Designing a minibinder against ribosomal protein S18-alanine N-acetyltransferase

The target is ribosomal protein S18-alanine N-acetyltransferase from an unclassified Neptuniibacter.

Target sequence: MNIDDLQAKDLPAVERIAQSCFAHGAWSAKQYLQQIESERSVALGLYAPDLIGYVMFSQVLDEAELLQIAIDPAHQGCGYAQLLVSQGAQQLQNAGVIRVMLEVRESNLAAIALYDKSGFVTEGVRKNYYPSVQGGQREDAVLMGMSIEPVLCN

Starting binder sequence: SEEDRRQLLAFLREKRDTLRRMVEEGDPLYEIMDYFDRQYRRRFGGYDGALKARVNALFRNAMAAFGLDDPDDVPQEEVRAVVDYLDALVR

Predicted starting complex, target first:
């Protein structure tokens, strides 16, 4: 089992995992590739030995956003998502990030629990943030944030 | 609406220093647009197509001032020009 930077060659596996995890939230192939190749991205894969999960952050100055995290359904519930978040946060800390932000569907209790265990705290709710599926009610977003201690060098 | 435009420009004013820093660090225009769009939606809530269309129109109008039409294919010197144009709207 190994965590490393995603590569362009991982795109088919990233898309497969995303399709399995996100009914309506998967990005296009172009969007995934742009994220994998961006210098502002921390995009990590978990390999055992094939790709079974990934996390993607975007860093702007001293802040970052957790954009997407996914674990192959067959490997969920094993703590792998928490490992990915922890490794990503460590890389962000080394890059000078002091705050990470995210939005999550309020119904996604598993993701909220993951983020709580990872050091995120709820910072607010945005009503009716997510579009409804086929005429249903819109869903609220929980806004979460995590502070990262700066690396002390003096 | 006029309220929507005021809100968008006020938020652009709030983010102007960050956008200028992204230019200085060599970020492509599409990353700057994506950042602004995510931050705008996070702040003002409620996904709808109007919010996304409003952000797109803001950036595409700025691009049009320089004869640009594809945010994925903008040379870095022109990224600076587009962001400077946006900055001028709120100065």
């Amino acid at each position: 089992m190994n965590i490393d930077d995603l590569q362009a060659k991982d795109l088919p596996a990233v898309e497969r995992i995303a399709q399995s995890c996100f009914a309506h939230g998967a990005w296009s192939a172009k969007q995934y590739l742009q994220q994998i190749e961006s210098e502002r991205s921390v995009a990590l894969g978990l390999y055992a030995p094939d790709l079974i999960g990934y996390v993607m952050f975007s860093q702007v100055l001293d802040e970052a956003e957790l954009l997407q995290i996914a674990i192959d359904p067959a490997h969920q519930g094993c703590g792998y998502a928490q490992l990915l978040v922890s490794q990503g946060a460590q890389q962000l800390q080394n890059a000078g990030v002091i705050r990470v932000m995210l939005e999550v569907r309020e119904s996604n209790l598993a993701a909220i629990a993951l983020y709580d265990k990872s050091g995120f705290v709820t910072e607010g709710v945005r009503k009716n943030y997510y579009p409804s599926v086929q005429g249903g009610q819109r869903e609220d977003a929980v806004l979460m944030g995590m502070s990262i201690e700066p690396v002390l060098c003096n | 609406s006029e309220e929507d435009r005021r809100q968008l420009l006020a938020f652009l004013r709030e983010k102007r220093d960050t956008l200028r820093r992204m230019v200085e660090e060599g970020d492509p225009l599409y990353e700057i647009m994506d950042y602004f769009d995510r931050q705008y939606r996070r702040r003002f809530g409620g996904y709808d197509g109007a919010l996304k269309a409003r952000v797109n129109a803001l950036f595409r109008n700025a691009m049009a001032a320089f004869g640009l039409d594809d945010p994925d294919d903008v040379p870095q010197e022109e990224v600076r020009a587009v962001v400077d144009y946006l900055d001028a709207l709120v100065r």

All structures and outcomes here are computed predictions, not measurements, and real binding may differ.

1. The G46V variant of the binder is predicted to lose affinity. The loop glycine grazes target K127, N128, Y129 and R138, while valine reaches only K127. Binder R41 gains a hydrogen bond to target Y129, but binder R42 stops packing against target E103. A branched residue may restrict a loop that needs glycine's flexibility. The starting design remains the reference, the best so far, on which the next variant is built.

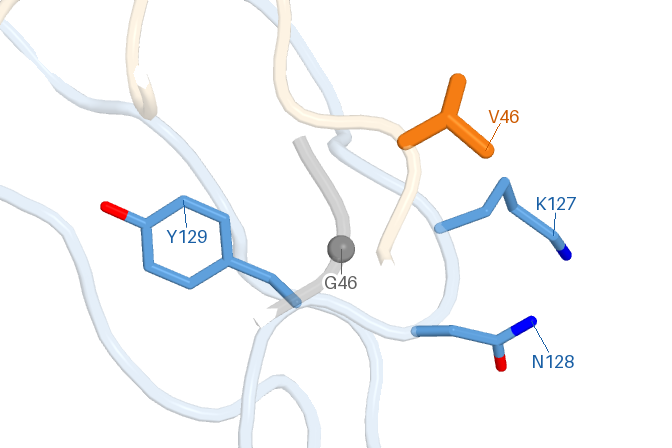
G46V near target K127, N128 and Y129, with the old residue in gray, the new one in orange and the target's in blue. Throughout, dashed lines are the polar contacts of just the one model drawn; some don't hold up in repeat predictions, and the text doesn't count them.

2. Together, Y30H, Y47H and D72M are expected to make the binder bind worse. In the reference, Y30 in helix 2 rests against target Q34, loop residue Y47 meets target Y129 and P131, and loop residue D72 forms a salt bridge with target K30. The variant cannot be placed reliably, so its contacts are unknown. All three mutations are dropped.

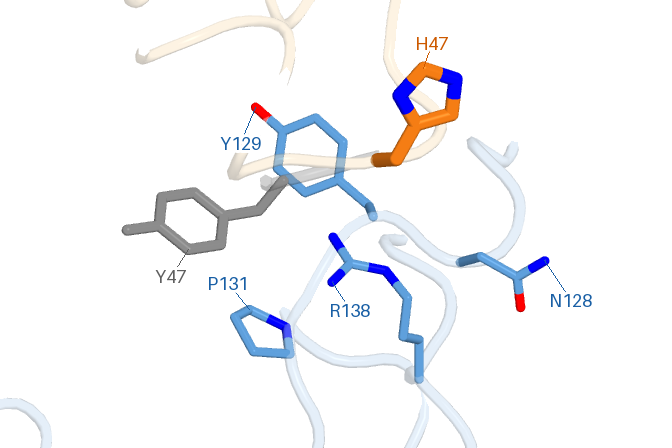
Y47H with target N128, Y129, P131 and R138.

3. T18V improves modelled target engagement relative to the reference. In helix 1, threonine only brushes target V60 and L61, whereas valine packs against L61. Replacing a hydroxyl with a methyl probably suits this hydrophobic patch. Binder R41 also gains a hydrogen bond to target Y129, though that accompanies a loss in variant 1. This variant becomes the reference.

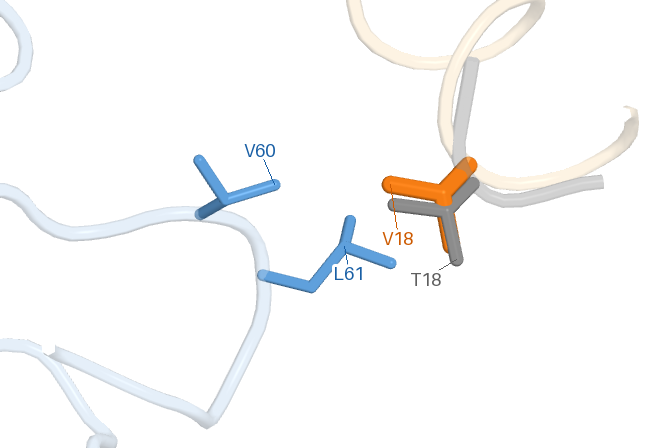
T18V beside target V60 and L61.

4. With Q39K, predicted binding comes out weaker than for the reference. The helix 2 glutamine lightly touches target E65 and M101, and lysine forms a salt bridge with E65. Binder E25 and Y47 gain packing, but binder R42 loses its packing against target M101, which may offset the gains. The reference stands.

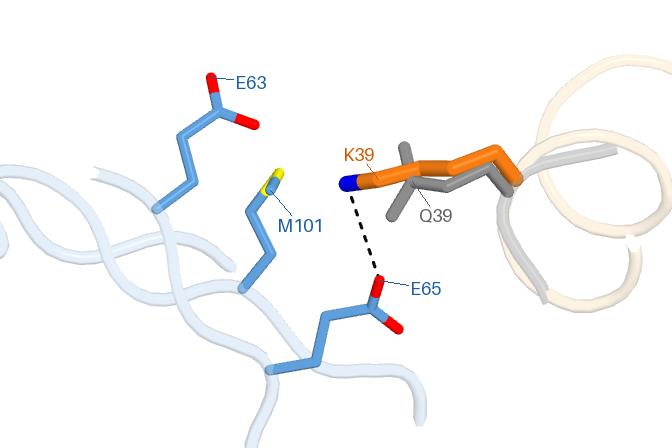
Q39K with target E63, E65 and M101.

5. Swapping in R43H is expected to leave a weaker binder. This helix 2 position makes a backbone hydrogen bond to target R126, which fades to a glancing contact with histidine. The new side chain may shift the local backbone, and it is not kept.

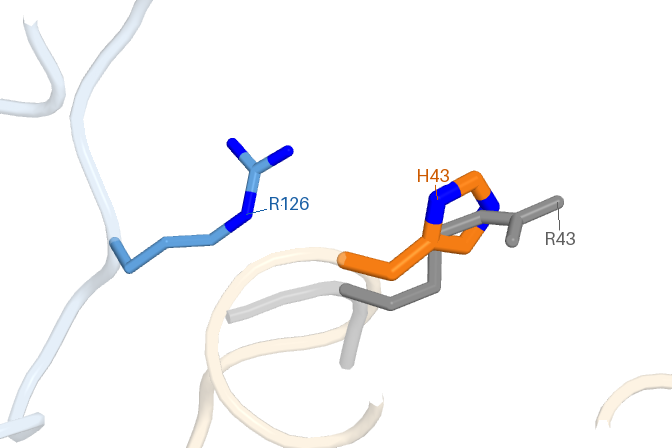
R43H beside target R126.

6. The variant with E31D and R42K is predicted to bind far more loosely than the reference. In helix 2, E31 hydrogen-bonds to target S38. R42 packs against target M101, E103 and L143, bonds to the backbone of L102 and forms salt bridges with E103 and E123. The variant has no dependable placement. Both mutations preserve charge, so reach and hydrogen-bond geometry probably matter, though their effects cannot be separated. Neither is kept.

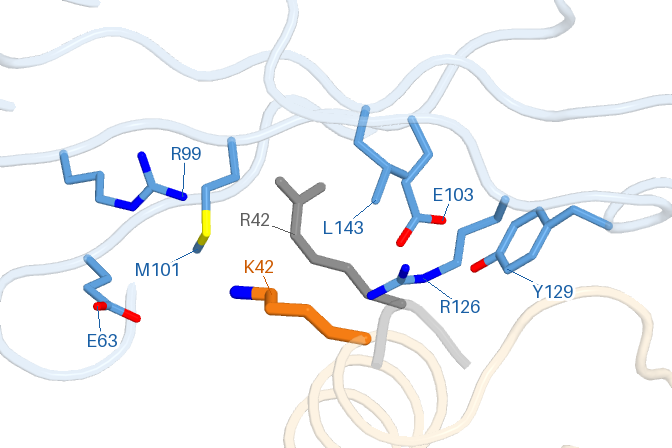
R42K among target R99, M101, E103, R126 and L143.

7. The R43E and P75S variant loses a great deal of predicted affinity. Glutamate retains the backbone hydrogen bond to target R126, and loop position 75 has no lasting target contact before or after. The contacts do not explain the loss, and the reference is unchanged.

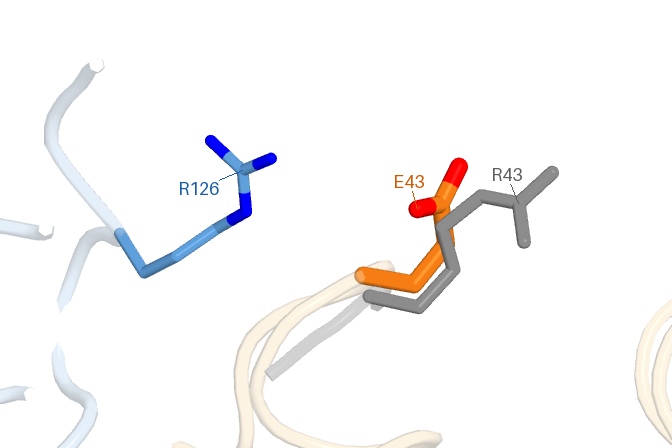
R43E beside target R126.

8. R21I makes the binder bind worse in the model. Both side chains pack against target L61 from helix 1, and binder Y47 gains packing against target R138, so the contacts offer no clear cause. A hydrophobic neighbor does not guarantee that a hydrophobic replacement helps. R21 stays.

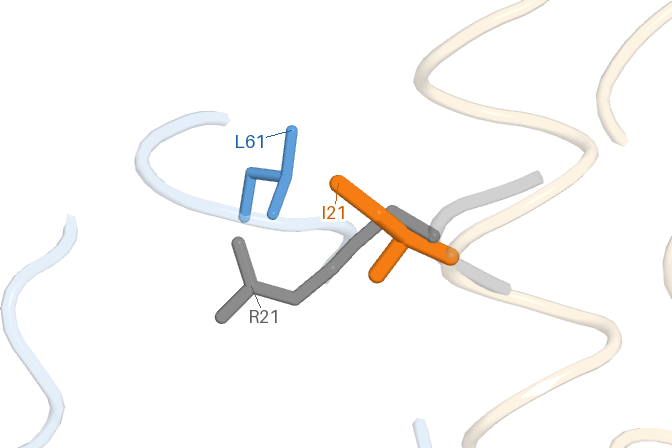
R21I beside target L61.

9. F44Y leaves computed target engagement comparable to the reference. Either ring, in helix 2, only skims target R126, so the added hydroxyl appears to find no partner on the target. Binder Y47 gains packing against target R138 without evident benefit. The mutation is not carried forward.

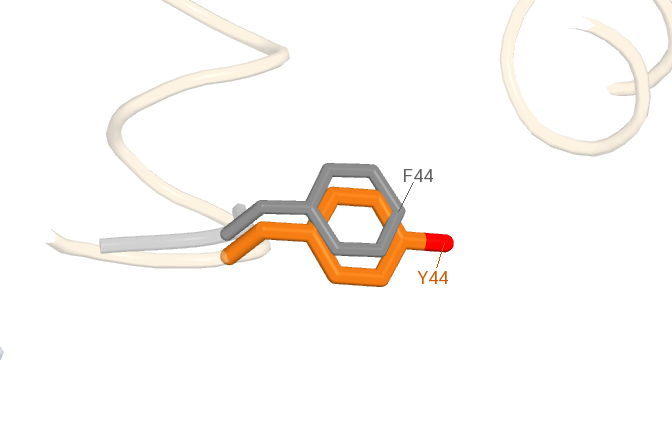
F44Y, with no target residue near enough to draw.

10. With D34N and D37F, predicted binding comes out stronger than for the reference. Neither helix 2 position holds a steady target contact before or after, but binder Y47 now packs against target Y129 and Y130. The benefit may be indirect, through reduced negative charge or a small change in how the binder sits, and neither mutation can be credited alone. Both enter the reference.

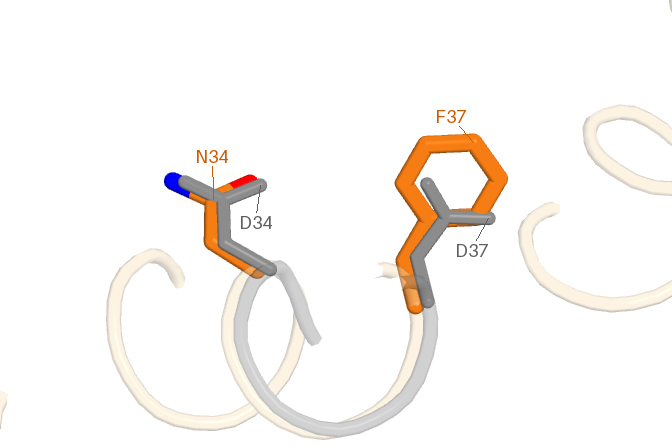
D34N and D37F, with no target residue near enough to draw.

11. Swapping in Q39K, R43E and L51P is expected to give a stronger binder. Q39, which by now hydrogen-bonds to target E65, becomes a lysine forming salt bridges with target E63 and E65. Position 43 goes from a faint contact with target R126 to a backbone hydrogen bond, while position 51 in helix 3 stays off the interface. Binder D48 gains packing against target P131 and a salt bridge with R138, as binder Y47 loses its backbone bond to that arginine. Q39K and R43E both appear in earlier losses, so their value seems to depend on the surrounding sequence. All three mutations are carried forward.

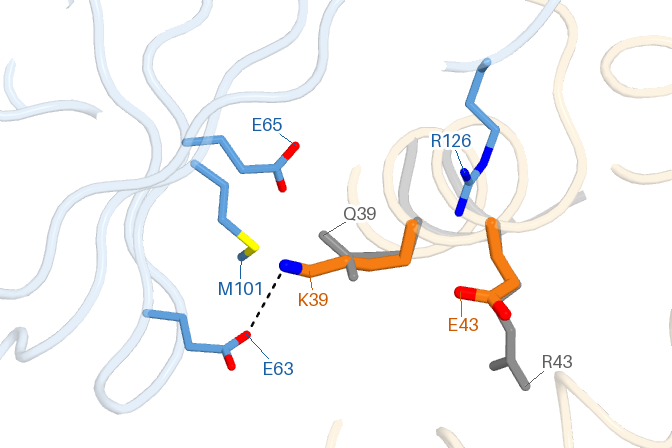
Q39K and R43E with target E63, E65, M101 and R126.

12. The variant with V18Q, R41Y and E43Y is modelled as far looser than the reference. It alters V18, which packs against target L61, R41 in helix 2, which packs against and hydrogen-bonds to target Y129, and E43, whose backbone bonds to target R126. No trustworthy pose emerges. A polar glutamine may suit the hydrophobic patch poorly, but the cause is unresolved, and the reference stands.

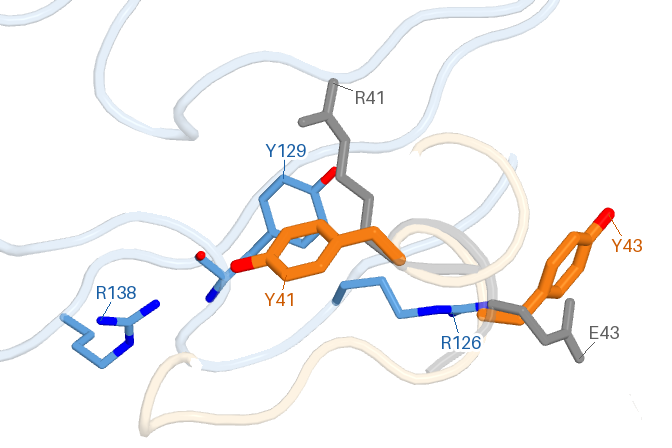
E43Y and R41Y overlaid on the earlier design's pose, with target R126, Y129 and R138.

13. The Y30Q, Y35V and Y47W variant loses predicted affinity. Tryptophan keeps the loop's contacts with target Y129, Y130 and P131. In helix 2, however, Q30 gives up the packing against target Q34, and V35 only grazes target V60, where tyrosine packs. Binder V18 also moves from target L61 to V60, and binder D27 and D72 lose some contact. Removing the helix's aromatic rings is a plausible cause, though not isolated. None of the mutations is kept.

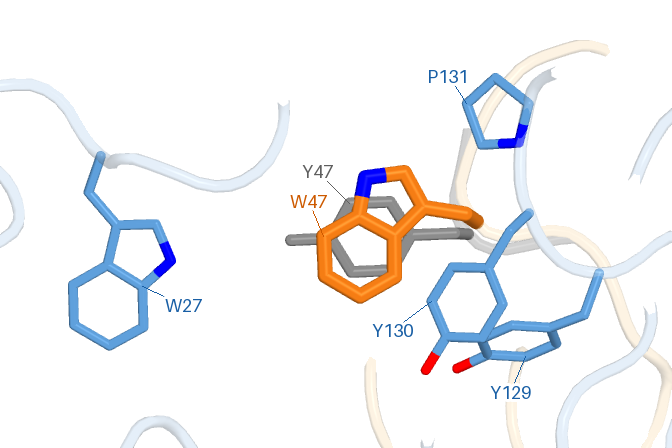
Y47W with target W27, Y129, Y130 and P131.

14. Together, D27S, E31H and R41Y are predicted to make the binder bind far worse. Loop position 27 trades its salt bridge with target R40 for a hydrogen bond, and binder E25 loses its bridge to R40 too. H31 leaves target S38 for R40, Q59 and V60. Y41 contacts target Y129 and R138, but binder E43 and Y47 lose their backbone bonds to the target. The new contacts apparently cannot replace the lost charge pairing and backbone bonds. The reference stays.

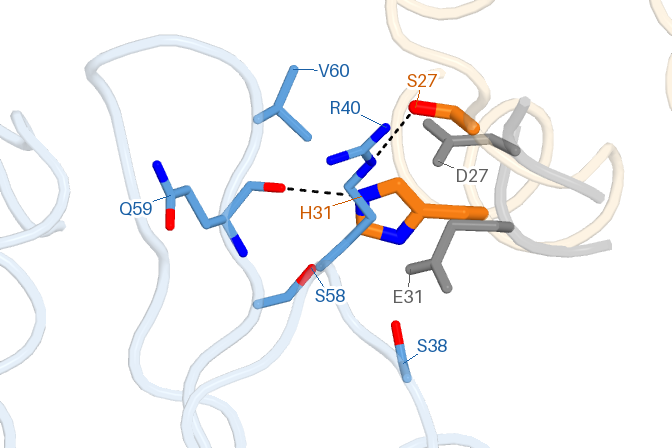
E31H and D27S with target S38, R40, Q59 and V60.

15. R42M with D48Y greatly reduces modelled target engagement. Methionine still packs against target M101 and L143 but loses the salt bridges to E103 and E123 and the bond to the L102 backbone, although binder R41 now pairs with target E103. In the loop, Y48 lets go of target P131 and R138, and binder Y47 loses target Y129 and Y130. Lost charge pairing at either site could be responsible. Both mutations are discarded.

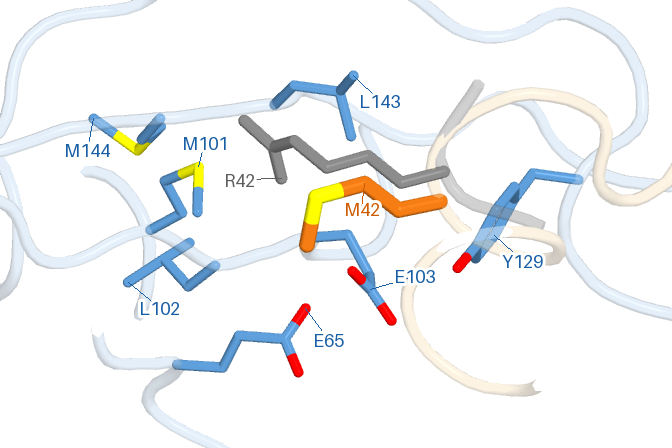
R42M among target M101, L102, E103 and L143.

The best design overall is variant 11, which carries T18V, D34N, D37F, Q39K, R43E and L51P. It is predicted to bind far better than the start, with a confidently modelled interface.

Final binder sequence: SEEDRRQLLAFLREKRDVLRRMVEEGDPLYEIMNYFFRKYRREFGGYDGAPKARVNALFRNAMAAFGLDDPDDVPQEEVRAVVDYLDALVR

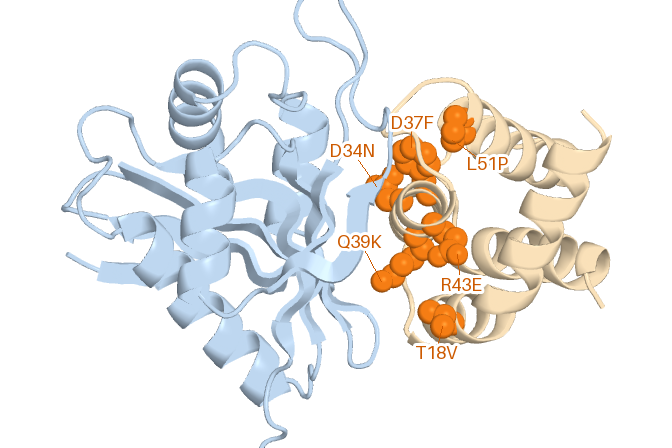
The final complex, with the target in pale blue, the binder in pale orange and the side chains that differ from the start as orange spheres.

The predictions favor a binder whose helix 2 offers positive side chains to the target's acidic strands: R38 and K39 toward target E65, K39 also toward E63, and R42 toward E103 and E123. They favor acidic binder residues opposite the target's basic ones, with E25 and D27 at R40, D48 at R138, and D72 at K30. Target V60 and L61 take nonpolar packing from binder V18, M22, Y35 and the long side chain of R21. Binder Y30 lays a ring against target Q34, and binder E31 reaches target S38. Binder R41 and an aromatic residue at 47 hold the target's Y129 to P131 loop.

The predictions disfavor valine at binder position 46, isoleucine at 21 and histidine at 43. They also disfavor combinations that replace R41 or R42, remove the acids facing target R40, or strip the rings from 30 and 35, although these do not isolate individual residues. Lysine at 39 and glutamate at 43 are favored only alongside the other retained mutations, so a promising contact is best judged within the whole design.